Researcher: The target is 14 kDa phosphohistidine phosphatase from Protacanthopterygii: MVEHALNPMRQSFHEHCAVGMVYVVGRAVTRLCVPCTVRIFTVAMADALGKVPDAEVDPEGTFKYILVRIKVKDGTEYKDIVRGTKSAGQYHNHIFEKVTPPITALGLECNCLGGGKIEHNSKDKKLRVFGESTGYGKADHSVSVEKLKSVFKDYEITWSDDKE

The starting minibinder is: QSDEEIIREIEKYVEILKPFLNDKARRIIDKLMRARTSSSYKKAARFLAKIYNSAQREGVTNPEFYKAISKALNLLEELLERN

Modeller: All structures and binding effects here are computed, and would need confirming by experiment.

Researcher: Take binder edits Ile51→Leu, Gln56→Phe, Ser70→Lys and Asn74→Ser. Ile51 touches target Ala5, Gln56 grazes the target, and Ser70 and Asn74 hydrogen-bond to its Glu97. Should this variant bind worse than the start?

Modeller: Yes, far worse in the prediction, with no reliable placement. Disrupted hydrogen bonds may contribute, but the edits cannot be separated. The start remains the incumbent.

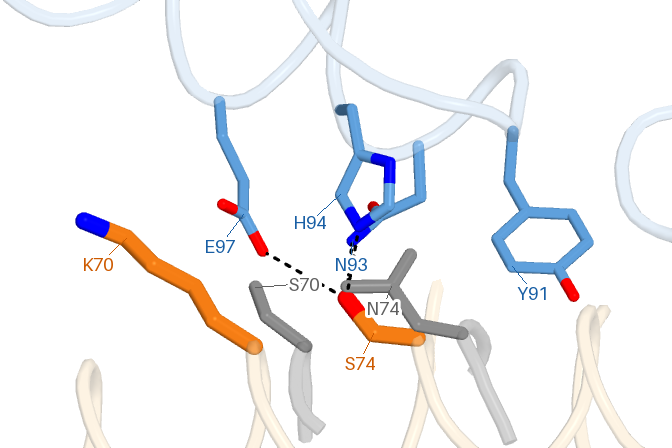
Asn74→Ser and Ser70→Lys, old side chains gray and new orange, with target Asn93, His94 and Glu97 in blue. Only one of the repeated predictions is pictured each time, with dashes for its possible hydrogen bonds; only those that persist from model to model count as bonds in the text.

Researcher: Asn53 hydrogen-bonds to target Cys112's backbone, and loop residue Val60 touches target Gln11. How would Asn53→Ser with Val60→Ile affect complex formation?

Modeller: It is predicted to be disfavoured. Ser53 bonds to target Asn111, and Ile60 meets target Leu6. Serine may be too short to reach that backbone.

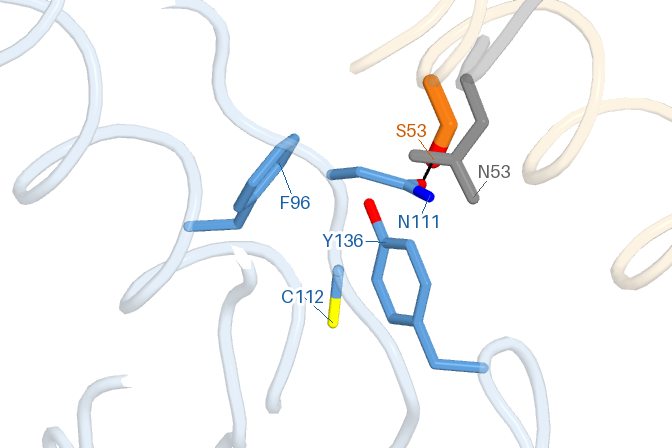
Asn53→Ser with target Asn111 and Cys112.

Researcher: Arg46 and Glu77 form salt bridges with target Glu132 and Lys64, respectively. Do Arg46→Glu and Glu77→Ser tighten or loosen binding?

Modeller: They loosen it greatly, by the look of the prediction, and no dependable pose emerges. Reversing one charge and removing the other probably breaks both bridges.

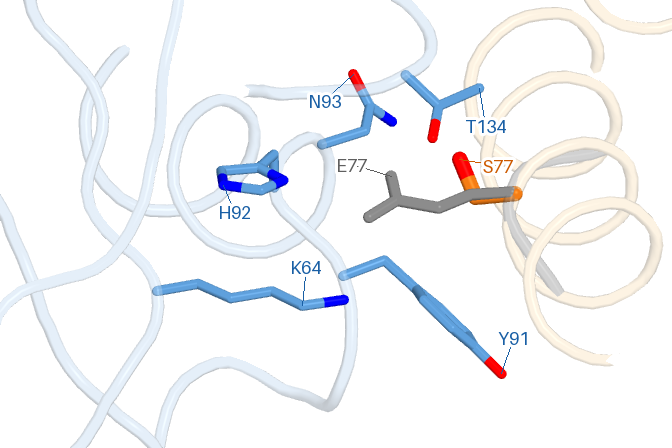
Glu77→Ser, overlaid on the earlier pose, with target Lys64 and His92.

Researcher: Consider Arg46→Lys, Ala49→Val, Ser54→Met and Glu81→Ser. Arg46 and Ala49 meet the target's Gly135 loop, Ser54 skims its N-terminus, and Glu81 pairs with its Lys64. Would binding rise or fall?

Modeller: It is expected to fall. Met54 gains N-terminal contacts and Val49 touches target Tyr136, but Lys46 loses arginine's bonds and the bridges to target Lys64 vanish. Those polar losses may outweigh the added packing.

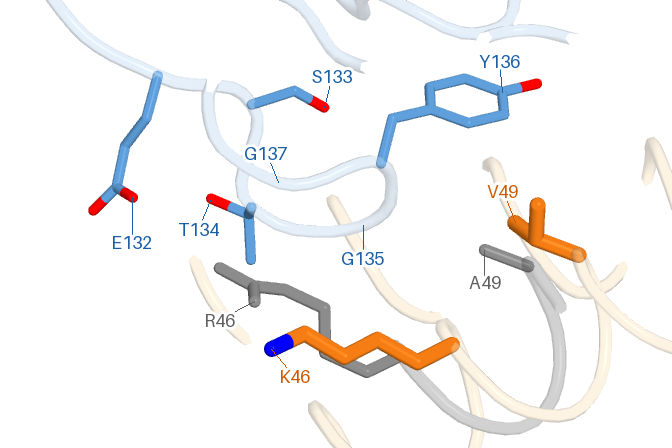
Arg46→Lys and Ala49→Val with target Glu132, Gly135 and Tyr136.

Researcher: Would Arg46→Phe, Arg57→Tyr, Gly59→Leu and Leu80→Met make a stronger or weaker binder? Arg46 and Leu80 contact target Thr134, Arg57 bonds to target Asn111, and Gly59 to target His14.

Modeller: Much weaker, as modelled. Phe46 only brushes the target, Tyr57 and Leu59 switch to its Thr104 and Leu6, and Met80 stays against its Thr134. Losing the old polar links is a plausible cause.

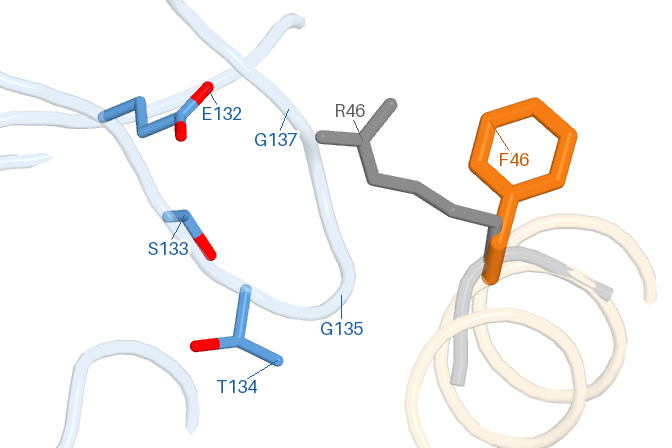
Arg46→Phe with target Glu132, Thr134 and Gly135.

Researcher: In helix 3, Lys43 has no lasting contact and Gln56 grazes target Phe96 and Thr104. Should Lys43→Glu with Gln56→Tyr bind worse than the incumbent?

Modeller: No, it is predicted to bind better, and both edits carry forward. Tyr56 rests against target Thr104 and Glu109. Its ring probably covers surface that glutamine left open, though Glu43 could also contribute.

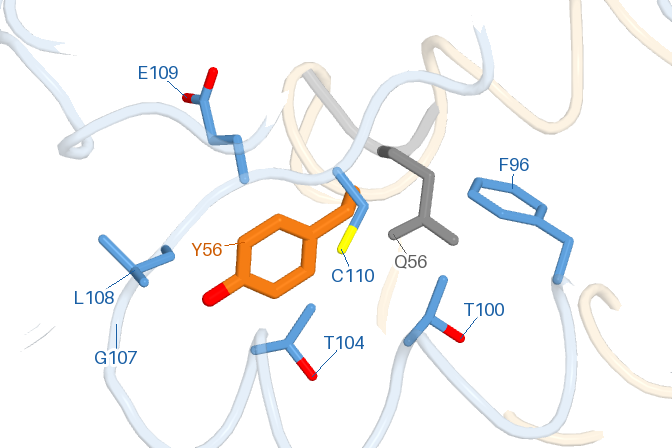
Gln56→Tyr with target Phe96, Thr104 and Glu109.

Researcher: What do Asn22→Val, Ile51→Arg, Tyr52→Trp and Phe65→Asn do to complex formation? Tyr52 touches target Asn93 and Phe96, while the others hold the target's His4–Leu6 stretch.

Modeller: It is predicted to be strongly disfavoured, with no trustworthy arrangement. Polar replacements at 51 and 65 may spoil the hydrophobic seat for target Ala5 and Leu6.

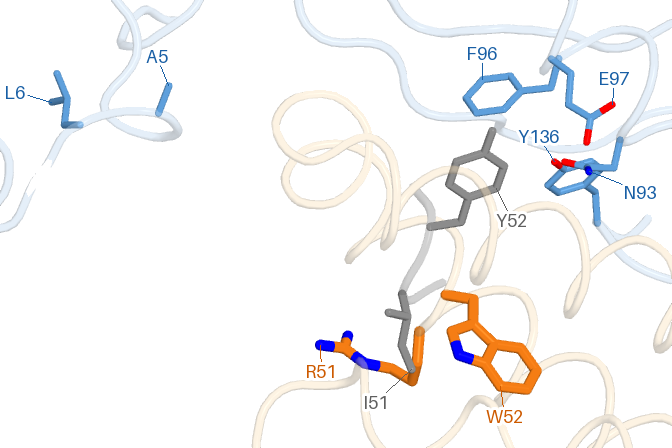
Tyr52→Trp and Ile51→Arg with target Ala5, Leu6 and Phe96.

Researcher: Is binding tightened or loosened by Asn22→Ser, Lys31→Glu, Ala35→Glu and Lys42→Ile? Loop residue Asn22 bonds to the backbone of target His4 and Ala5, Lys42 grazes target Thr134, and the others lack stable contacts.

Modeller: Tightened, going by the prediction, so this becomes the incumbent. Ser22 keeps those bonds, and Ile42 takes over from Leu80 against target Thr134. That exchange does not clearly explain the gain.

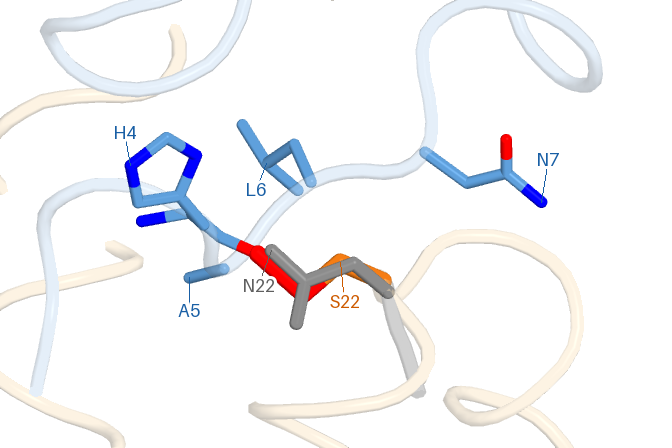
Asn22→Ser with target His4 and Ala5.

Researcher: Would Glu58→Trp, Val60→His, Leu73→Thr and Glu77→Phe raise or lower binding? The old residues contact target Leu6, Gln11, Asn93 and Lys64, respectively.

Modeller: Lower it sharply, the prediction suggests, leaving the pose uncertain. Phenylalanine cannot reproduce Glu77's salt bridge or its bonds to target His92, which may be part of the cause.

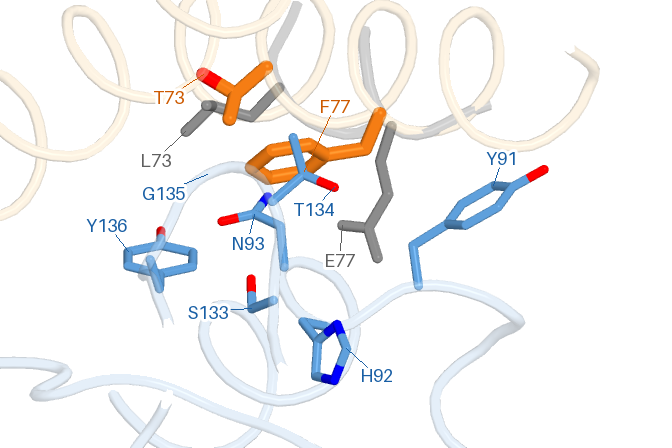
Glu77→Phe and Leu73→Thr, overlaid on the earlier pose, with target His92 and Asn93.

Researcher: Is the binder stronger or weaker with Pro19→Asn, Phe47→Met, Asn74→Tyr and Glu77→Gly? In order, the originals touch target Arg10, Val2, His94 and His92.

Modeller: Far weaker, as computed, and without a credible docked position. Glycine removes Glu77's side chain and may destabilise helix 4, though the other edits could matter too.

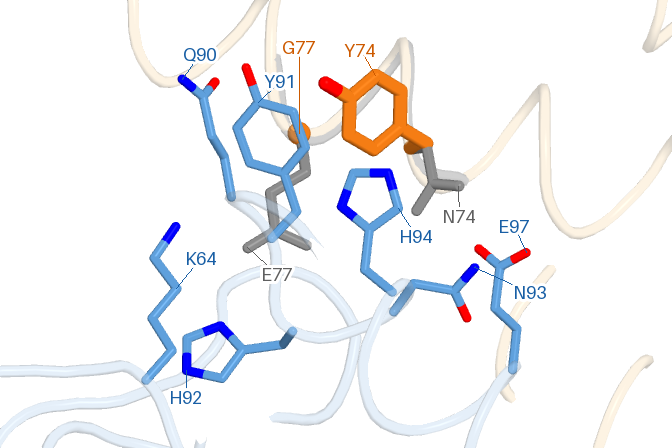
Glu77→Gly and Asn74→Tyr, overlaid on the earlier pose, with target Lys64, His92 and His94.

Researcher: Phe47 lies against target Val2, and Asn74 bonds to target Asn93, His94 and Glu97. Should Phe47→Ala with Asn74→Glu bind worse?

Modeller: Yes, predicted binding is far worse. Ala47 hardly reaches Val2, and Glu74 keeps only the His94 bond while touching target Tyr91. Lost packing and repulsion from target Glu97 are both plausible.

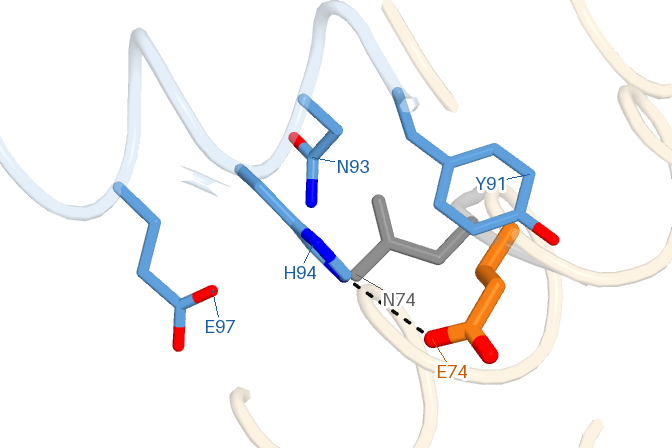
Asn74→Glu with target Tyr91, His94 and Glu97.

Researcher: Ala45 skims target Gly135, and Ser54 has no persistent partner. What is predicted for complex formation with Ala45→Phe and Ser54→Glu?

Modeller: It should be about unaffected, so the incumbent stays. Phe45 reaches target Asn93, Gly135 and Tyr136, while Glu54 remains unengaged. The pose shifts and contacts with target His4 and Arg10 are lost, perhaps cancelling the gain.

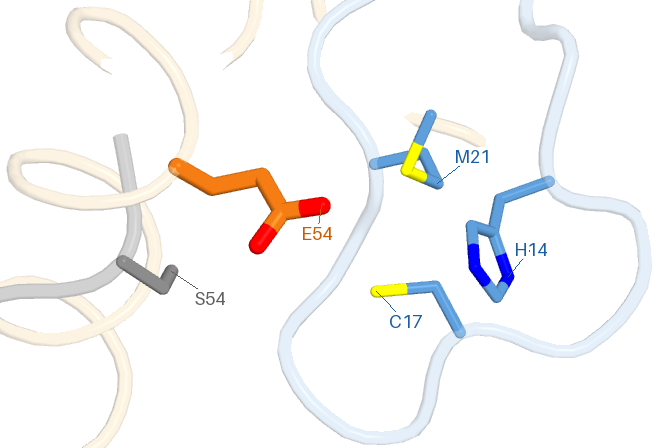
Ser54→Glu with target His14, Cys17 and Met21.

Researcher: Do Ala45→Phe, Ala49→Ser, Tyr52→Gln and Asn53→Gln tighten or loosen binding? Both alanines face the target's Gly135 loop, Tyr52 touches its Asn93 and Phe96, and Asn53 bonds to its Asn111 and Cys112.

Modeller: They tighten it, as modelled, and all four join the incumbent. Phe45 covers target Gly135 and Tyr136, while Ser49 makes little contact. Both glutamines and Tyr56 gather around target Phe96, and Gln52 bonds to target Glu97. This joint repacking may explain the gain, since Phe45 brings no net benefit alongside Glu54.

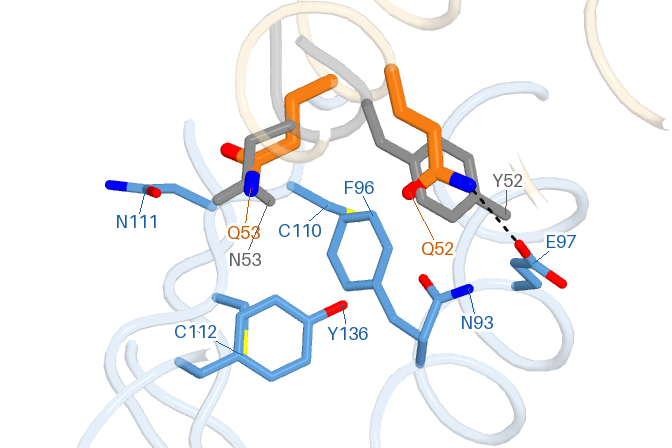
Asn53→Gln and Tyr52→Gln with target Phe96, Glu97 and Asn111.

Researcher: Ser22 bonds to target His4 and Ala5, and Ser49 brushes target Tyr136. Would Ser22→Asn and Ser49→Ala raise or lower binding?

Modeller: Neither; predicted binding is about unchanged, and the serines stay. Ala49 remains marginal, and Asn22 loses steady contact, although it bonds in the starting design. The contacts do not explain why that costs so little.

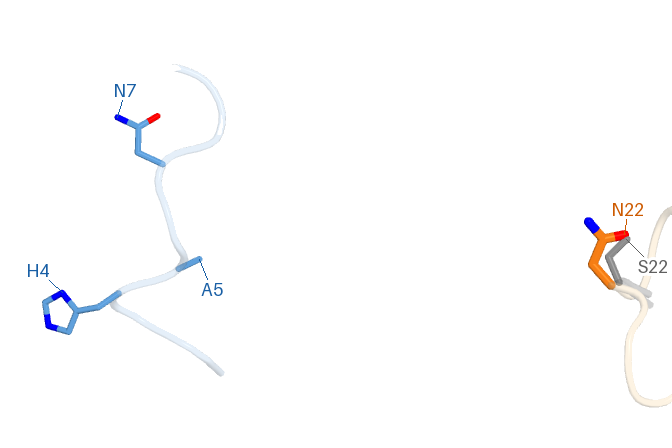
Ser22→Asn with target His4 and Ala5.

Researcher: Ser54 now grazes target Val2 and Leu6, and loop residue Asn62 has no regular partner. Would Ser54→Val with Asn62→Thr be stronger or weaker?

Modeller: Neither; it is computed to be comparable and is not kept. Both new residues lack lasting contacts, probably leaving little to gain or lose.

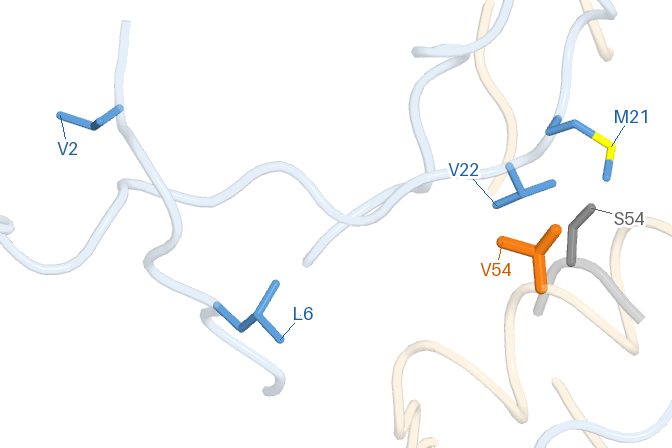
Ser54→Val with target Val2 and Leu6.

Researcher: Should Thr61→Ala, Glu77→Gln, Leu80→Met and Glu81→Asp worsen binding? Thr61 bonds to target His14, Leu80 touches target Thr134, and both glutamates pair with target Lys64.

Modeller: Yes, the prediction is worse than the incumbent's. Met80 adds contact with target Gly135, but Ala61 disengages, Gln77 retains only target Tyr91, and both bridges disappear. Charge at 77 and reach at 81 probably matter.

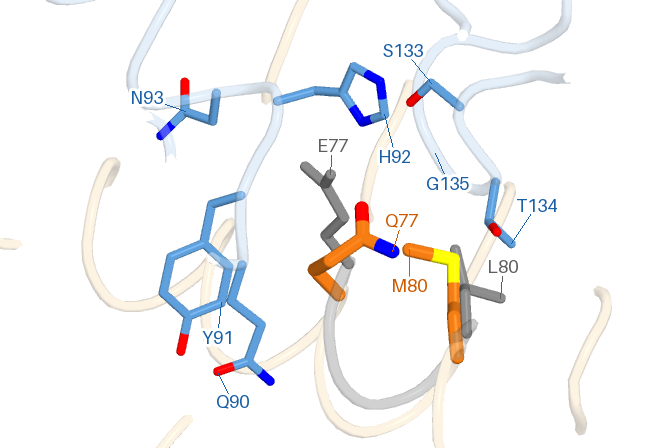
Glu77→Gln and Leu80→Met with target Tyr91, His92 and Thr134.

Researcher: Which design is best overall?

Modeller: The one carrying Asn22→Ser, Lys31→Glu, Ala35→Glu, Lys42→Ile, Lys43→Glu, Ala45→Phe, Ala49→Ser, Tyr52→Gln, Asn53→Gln and Gln56→Tyr. It has a confidently modelled interface and is predicted to bind far better than the start: QSDEEIIREIEKYVEILKPFLSDKARRIIDELMRERTSSSYIEAFRFLSKIQQSAYREGVTNPEFYKAISKALNLLEELLERN

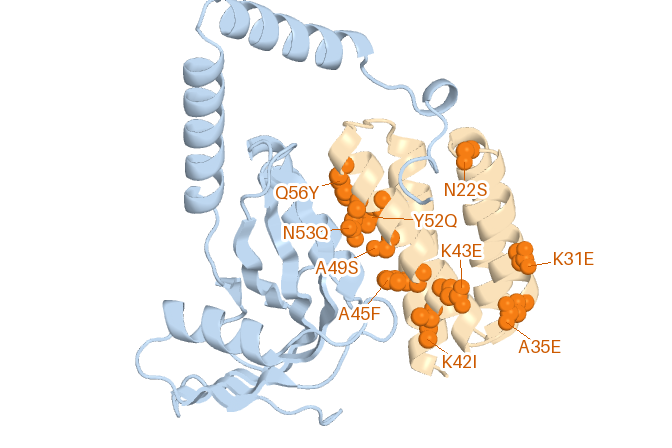
The final complex, target pale blue and binder pale orange, with side chains that differ from the start as orange spheres.

Researcher: What does this target want from a binder?

Modeller: On helix 4, the predictions favour glutamates at 77 and 81 facing target Lys64, and neutral hydrogen bonders, Ser70 and Asn74, beside the target's Asn93–Glu97 stretch. On helix 3, they favour Gln52, Gln53 and aromatic Tyr56 around target Phe96, with Phe45 and Arg46 at the target's Gly135 loop. Hydrophobic Phe47, Ile51 and Phe65 seat the target's N-terminus, while position 54 appears tolerant.

They argue against replacing Glu77, Asn74 or Arg46, and against shrinking that hydrophobic seat or making it polar. Every such variant fares worse, but each carries several edits, so the role of any single residue remains an inference.